# Minibinder variants against Helicobacter pylori GTPase Era

Our target is the Era-type G domain of GTPase Era from Helicobacter pylori.

Target sequence: KAGFVALIGKPNAGKSTLLNTLLNAHLALVSHKANATRKLMKCIVPFKDKEGYESQIIFLDTPGLHHQEKLLNQCMLSQALKAMGDAELCVFLASVHDDLKGYEEFLNLCQKPHILALSKIDTATHKQVLQKLQEYQKYSSQFLDLVPLSAKKSQNLNTLLECISKYLSP

Starting minibinder: SAASMVRIALRAALVGLPKNEEAIEEFVLFFLKYKGISKEAILAIIDEFEEFFKENGNEDTLERIREEFEAQ

This is the structural model for those sequences.
């Protein structure tokens, strides 16, 4: 079976790093369709969870695989939100160093179930990480789970994939 | 829930928690102040994470967290 997941977050949250790390570890495949001025890409991750269930996790609309880096960051967020129409689950990627305003905007716009991925925690002190977790605690009824990770250090990526696969439909 | 936040924080400890005693003490004190979860429940969750920390080569860090938690 295949499950479609929208990967959402500000441009600097580490989406490209996460997807590239999955590709470099041979956990993911790229499927794309070229068109006139842009390549559309899907990042396909075959995953077997710890209970043995197999799935294909398909990350939709992966802007880190496109070279269009214009100052249309609002447009990129809107495009990611439109891709959510095809997704059954969202992953909101936020850096440990970001305030919660981006997440709060996401909550106002998205009605899909979601997982919060807290990135770049390898660049923060333990106090910074604990304080950020405390800040997100008031939203704990809104997200399915929160996964602290470092894409750059390849830490907790399997935890993220396990969490995603748990909430995909069979 | 308080149990979910303990689990989230233990996942974070693998990535960024330094192995010095001050950091371990601050980590443990963070969870001792949570309402709605007992010390015994937190210790049971720590036991659930033994395999996770072992798989990542961090058995000693989890044992130090447990020891500090029991001492508090």
């Amino acid at each position: 079976k295949a499950g479609f997941v929208a990967l959402i977050g500000k441009p600097n949250a580490g989406k490209s790093t996460l997807l590239n790390t999955l590709l470099n570890a041979h956990l993911a495949l790229v499927s794309h369709k070229a068109n006139a001025t842009r390549k559309l890409m899907k990042c396909i991750v075959p995953f077997k969870d710890k209970e043995g269930y197999e799935s294909q996790i398909i990350f939709l609309d992966t802007p880190g695989l496109h070279h269009q880096e214009k100052l249309l960051n609002q447009c990129m967020l809107s495009q990611a939100l439109k891709a959510m129409g095809d997704a059954e689950l969202c992953v909101f990627l936020a850096s440990v160093h970001d305030d919660l305003k981006g997440y709060e905007e996401f909550l106002n716009l998205c009605q899909k179930p979601h997982i919060l991925a807290l990135s770049k925690i390898d660049t923060a002190t333990h106090k910074q990480v604990l304080q950020k977790l405390q800040e997100y605690q008031k939203y704990s009824s809104q997200f399915l789970d929160l996964v602290p990770l470092s894409a750059k250090k390849s830490q907790n990526l399997n935890t993220l994939l396990e969490c995603i696969s748990k909430y995909l439909s069979p | 829930s308080a149990a979910s936040m303990v689990r989230i924080a233990l996942r974070a400890a693998l990535v960024g928690l330094p192995k010095n005693e001050e950091a371990i003490e601050e980590f443990v004190l963070f969870f001792l102040k949570y309402k709605g979860i007992s010390k015994e429940a937190i210790l049971a969750i720590i036991d659930e994470f033994e395999e996770f920390f072992k798989e990542n080569g961090n058995e000693d860090t989890l044992e130090r967290i447990r020891e500090e938690f029991e001492a508090q």

Every structure here is a prediction, and every verdict on binding is computed from those structures, not measured.

## Around target H126 and Q155

We begin with A23D, in the binder's second helix, where alanine only grazes target H126. The verdict on A23D: a better predicted binder. Residue 23 now rests against H126 and hydrogen-bonds to it through its own backbone. A short, acidic side chain plausibly suits the polar histidine ring. Hydrogen bonds from binder E26 and Y34 drop out, but this design becomes the reference, our running best for comparison.

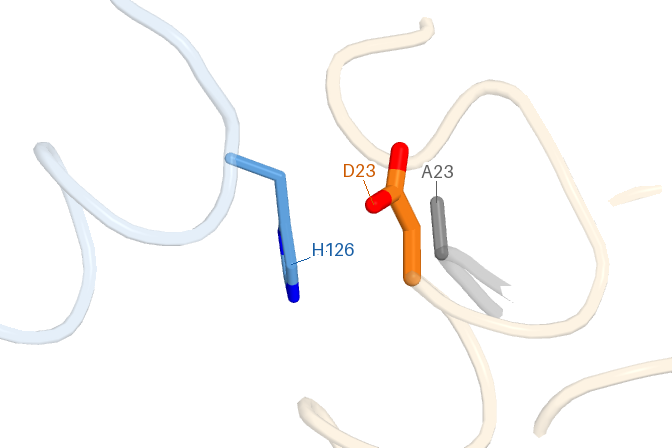
A23D beside target H126, with the old side chain in gray, the new one in orange and the target residue in blue. Dashes in these pictures mark polar contacts in a single prediction; the text follows the consensus of the predictions, so the two can differ.

Now take V15L, in helix 1, where valine leans on target Q155. Due to V15L, the modelled interaction is probably undermined. Leucine reaches target I121 and N156 as well as Q155, but binder P18 and F27 let go of target H126, and binder F30 leaves target Q134. The extra bulk may buy local contact at the expense of the fit elsewhere.

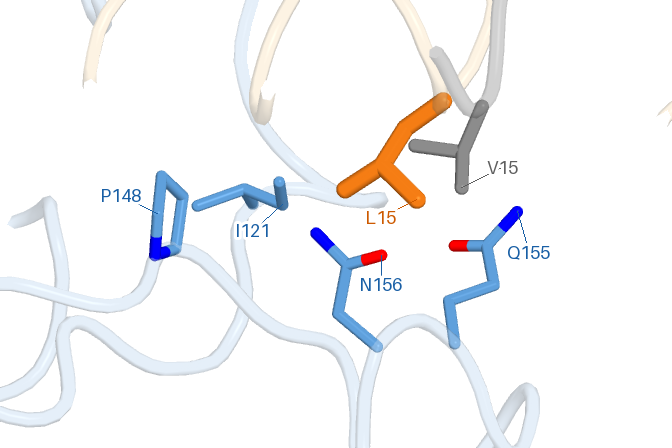
V15L with target I121, P148, Q155 and N156.

What about V15S, which puts a hydroxyl where valine meets target Q155? So here's the deal with this variant: it is predicted to bind worse. Serine only brushes target I121, Q155 and N156, and binder F30 comes away from target L130. Serine is likely too small and polar to replace valine's packing.

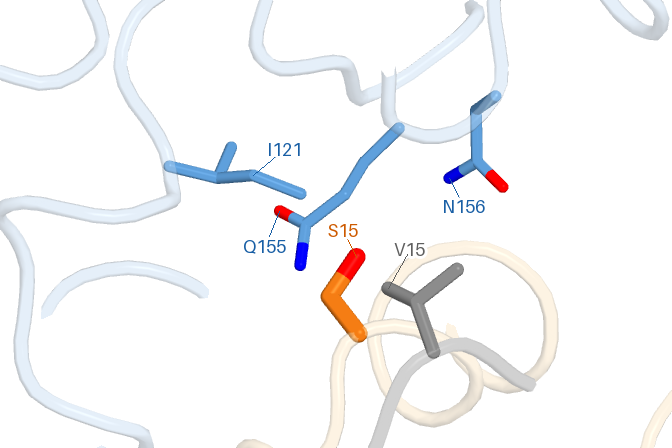
V15S with target I121, Q155 and N156.

The next design combines L14K, E26D and F27V. In the reference, L14 on helix 1 skims target N156, while on helix 2, E26 forms a salt bridge with target K127 and F27 lies against target H126. Here is the call: predicted binding is far down. No reliable bound arrangement emerges, so we have no new contacts to read. Shortening neighbouring interface residues together may be costly, but we cannot single out one substitution.

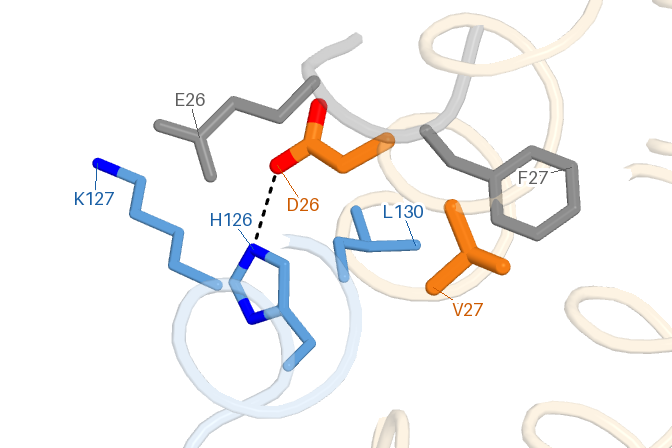
E26D and F27V with target H126, K127 and L130.

With V15G, we remove the side chain that rests on target Q155 altogether. Under this substitution, computed affinity goes down sharply. Glycine's backbone hydrogen-bonds to Q155, but binder R11 loses its packing against target P148 and T159. Glycine offers little nonpolar surface and tends to loosen helices, and either could explain the drop. The reference still carries A23D alone.

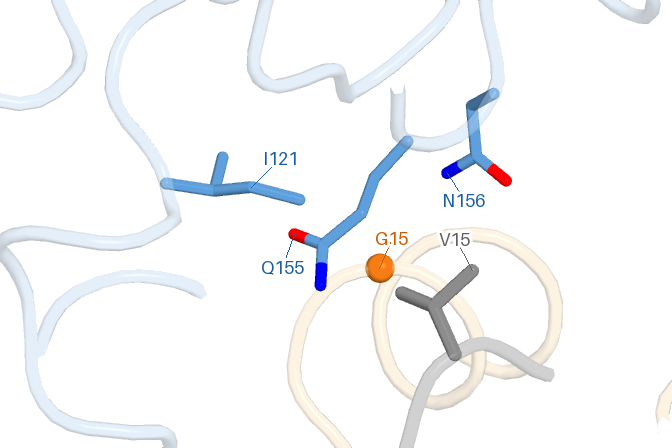
V15G with target I121, Q155 and N156.

## From the binder's N-terminus to helix 2

At the tip of the binder we try S1L, where serine makes only glancing contact with target S140. The verdict on S1L: a neutral change in predicted binding. Leucine does settle against S140, while contacts elsewhere come and go. A chain end is often mobile, so packing there may count for little. We keep serine.

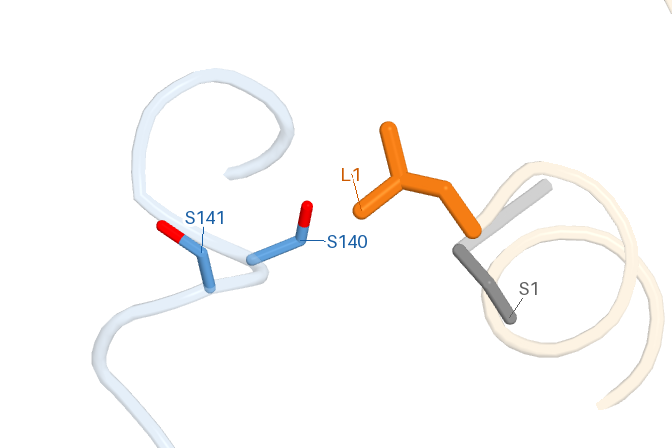
S1L with target S140 and S141.

Next is D23H, replacing the aspartate that sits against target H126 and hydrogen-bonds to it through the binder backbone. Due to D23H, the predicted interaction is severely undermined. The binder cannot be placed with any certainty, so contacts offer no explanation. Since alanine fits here and aspartate does better, the bulkier ring may crowd H126 while also giving up the negative charge.

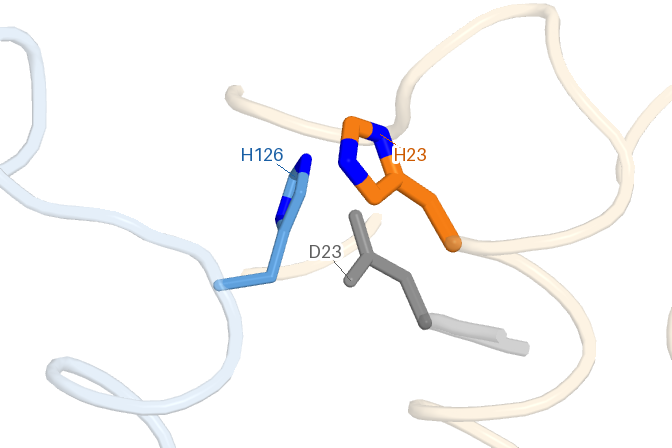
D23H beside target H126.

Consider V15P, again replacing the valine that touches target Q155. Here's the deal with proline: this design is expected to bind far worse. There is no trustworthy complex to inspect. Proline lacks the amide hydrogen that a helix relies on, so it may distort the end of helix 1 and the loop that follows.

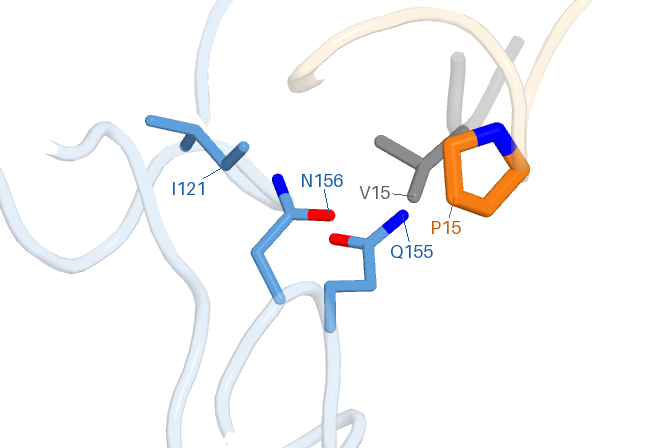
V15P with target I121, Q155 and N156.

Early in helix 1 we try S4K, where serine has no lasting contact with the target. Here is the call for S4K: predicted binding is up. Lysine hydrogen-bonds to the backbone of target S140 and F143 and lies along F143. Its length probably lets the amino group reach carbonyl oxygens that serine cannot. The reference now carries A23D and S4K.

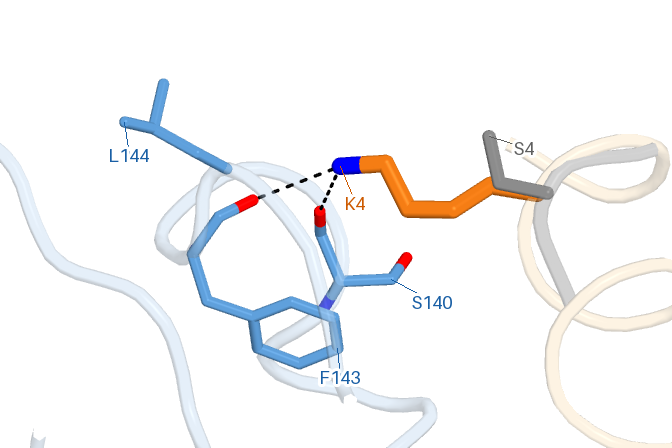
S4K with target S140, F143 and L144.

## Helix 2 and the helix 1 contacts alongside it

Now we combine E25V, F27Q and F30Y on helix 2. Binder E25 has no regular partner, F27 touches target H126 and L130, and binder F30 covers target L130, L133 and Q134. Under these substitutions, computed affinity holds steady. V25 stays out of contact, Q27 hydrogen-bonds to target H126, and Y30 now meets target H126 and L130, while binder D23 loses its hold on the histidine. Gains and losses may cancel, and the reference stays.

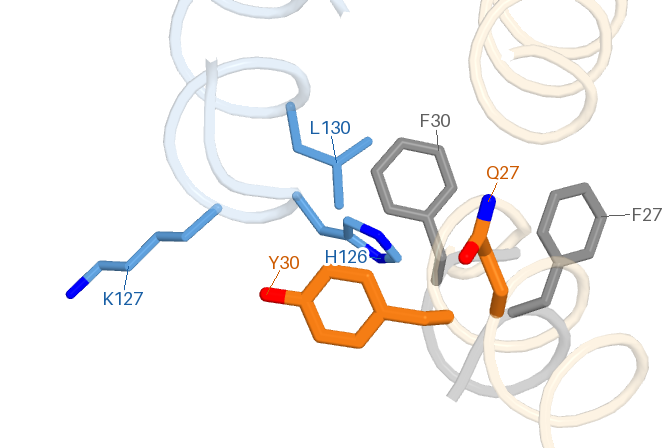
F30Y and F27Q with target H126, K127 and L130, the old binder overlaid on the new pose.

Take K4R, D23L and F30I together. Binder K4 engages the backbone of target S140 and F143, D23 sits against target H126, and F30 spans target L130, L133 and Q134. The verdict on this set: a far worse predicted binder. No dependable placement comes out. Changing the lysine's tip, the acid and the aromatic ring at once may remove too much support, though we cannot apportion the blame.

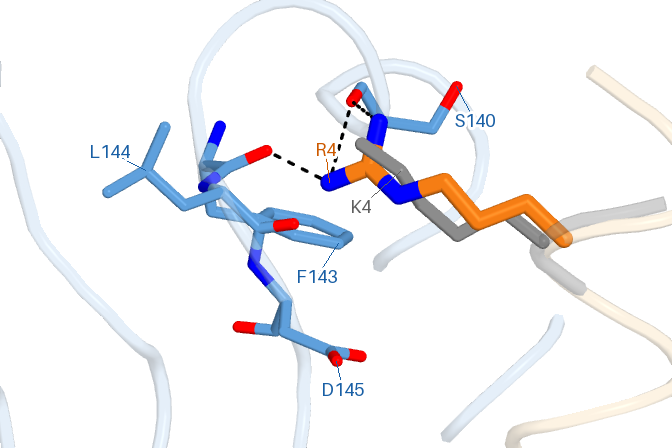
K4R with target S140, F143, L144 and D145.

Here is L14K alone, at a leucine that just grazes target N156. Due to L14K, the modelled interaction is probably weakened. Lysine touches N156 no more firmly. Elsewhere, binder V15 gains target D122 and the hydrogen bonds around target H126 rearrange, while binder L17 leaves target V129 and binder F27 leaves the histidine. The local contact doesn't explain the result, so any cost may be indirect.

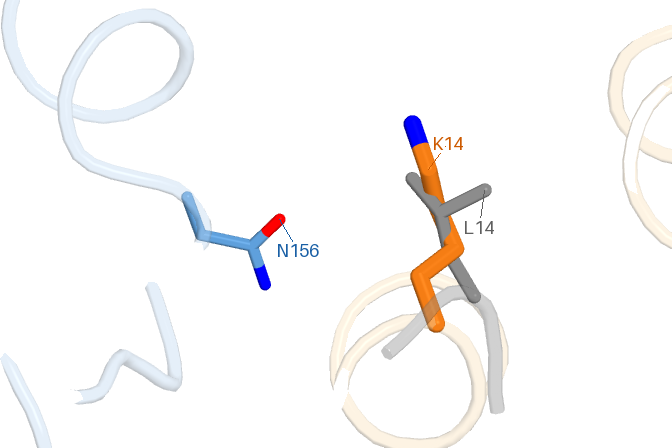
L14K beside target N156.

Then comes E26D alone, shortening the glutamate that lies against target K127 and forms a salt bridge with it. So here's the deal with E26D: it is predicted to bind about the same. Aspartate rests on target H126 instead, and binder E22 picks up the salt bridge to target K127. That neighbouring acid seems to compensate. The reference keeps E26.

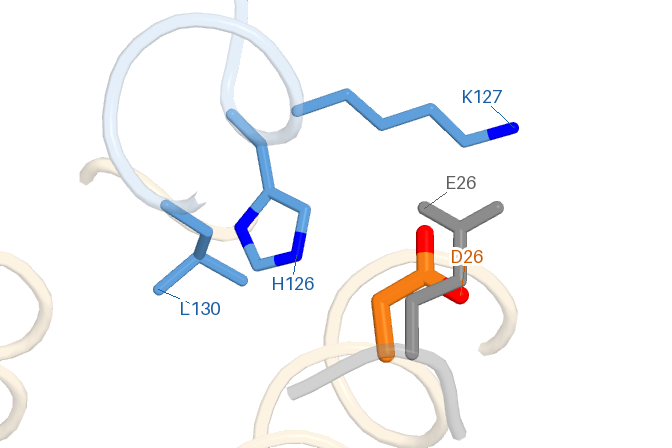
E26D with target H126, K127 and L130.

Our next design has K4F, E26H and K33Y. Binder K4 hydrogen-bonds to the backbone of target S140 and F143, E26 pairs with target K127, and K33, on helix 2, skims target Q134. Here is the call: predicted binding is down. F4 lies against target S140, F143 and D145, but its ring cannot supply lysine's hydrogen bonds. H26 hydrogen-bonds to target H126 and touches target K127 without a salt bridge, and Y33 finds no steady partner. The lost polar interactions are a plausible cause, although no substitution is isolated.

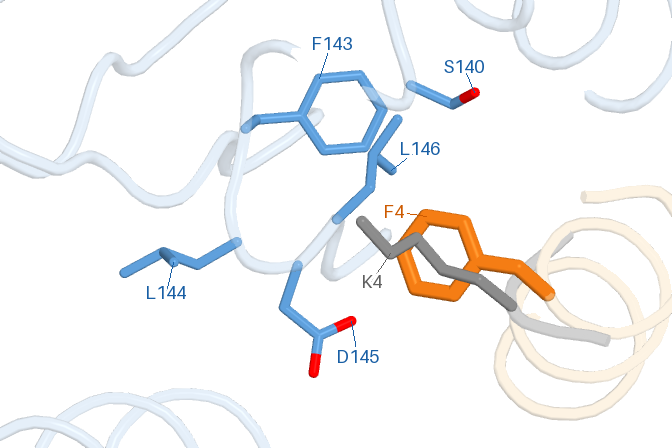
K4F with target S140, F143, L144, D145 and L146.

Now consider I8A, E26D and F27D. On helix 1, I8 nestles among target L133, F143, L146 and P148. Binder E26 pairs with target K127, and F27 meets target H126 and L130. Under these substitutions, modelled affinity goes down. The binder shifts on the target: A8 keeps only target L133 and L146, D26 has no steady contact, and D27 hardly reaches target K127 and L130. Since E26D alone is neutral, lost nonpolar packing at positions 8 and 27 is the likelier cause, though we cannot separate the two.

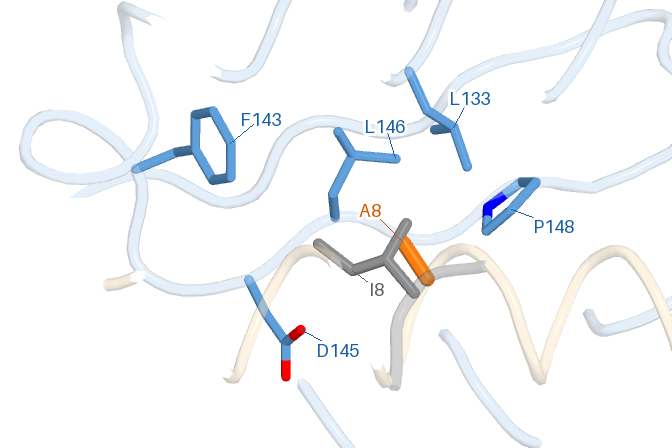
I8A with target L133, F143, D145, L146 and P148.

Take L14K, F27Q and Y34L together. Binder L14 brushes target N156, F27 lies against target H126 and L130, and Y34, in the loop after helix 2, rests on target Q137. The verdict on this set: a far better predicted binder, and our new reference. Q27 hydrogen-bonds to target H126 while still touching target L130. K14 and L34 only graze target N156 and Q137, respectively, and binder D23 loses its backbone hydrogen bond.

Glutamine may suit a spot that lies between a polar ring and a leucine. But F27Q also appears in a neutral combination, L14K alone is probably unfavourable, and Y34L is never tried alone. The contacts don't explain the size of the gain, so the credit goes to the set.

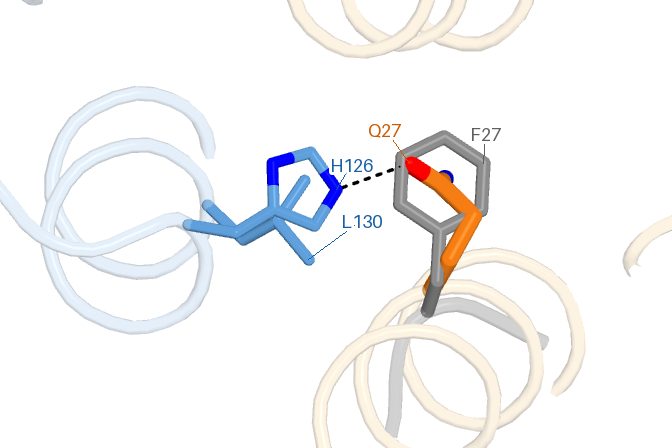
F27Q with target H126 and L130.

## The whole interface

The best design overall carries S4K, L14K, A23D, F27Q and Y34L. It is predicted to bind far better than the start, with a confidently modelled interface.

Its sequence: SAAKMVRIALRAAKVGLPKNEEDIEEQVLFFLKLKGISKEAILAIIDEFEEFFKENGNEDTLERIREEFEAQ

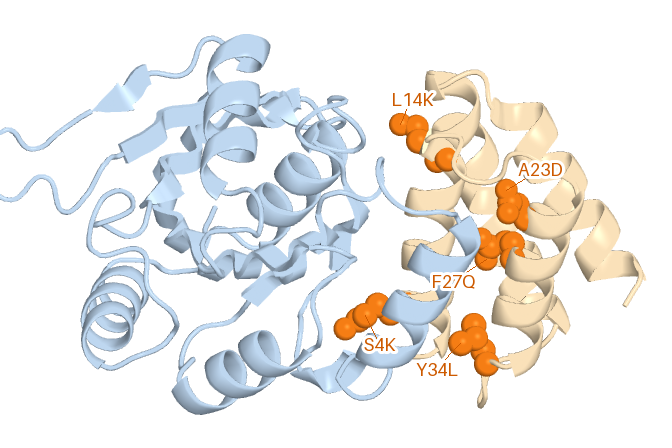
The whole final complex, with the target in pale blue, the binder in pale orange and the side chains that differ from the start as orange spheres.

So what does this target want? On binder helix 1, the predictions favor a long hydrogen-bond donor at position 4, with lysine reaching the backbone of target S140 and F143. They appear to favor a substantial nonpolar side chain at position 8, against target L133, F143, L146 and P148. At position 15 they favor compact valine beside target Q155. Binder M5, R11, A12, L17 and P18 also carry the interface, with R11 forming a salt bridge to target D145, but none of them is varied here.

On helix 2, the predictions favor a small acid at position 23 beside target H126, and an acid within reach of target K127. Position 27 accommodates phenylalanine or glutamine, with glutamine doing best in the company of binder K14 and L34. An aromatic ring at position 30 covers the target helix around L130.

The predictions argue against serine, glycine, proline and probably leucine at position 15, and against histidine at 23. With less certainty, because the evidence comes from combinations, they also discourage phenylalanine at 4, alanine at 8, leucine at 23, and valine or aspartate at 27.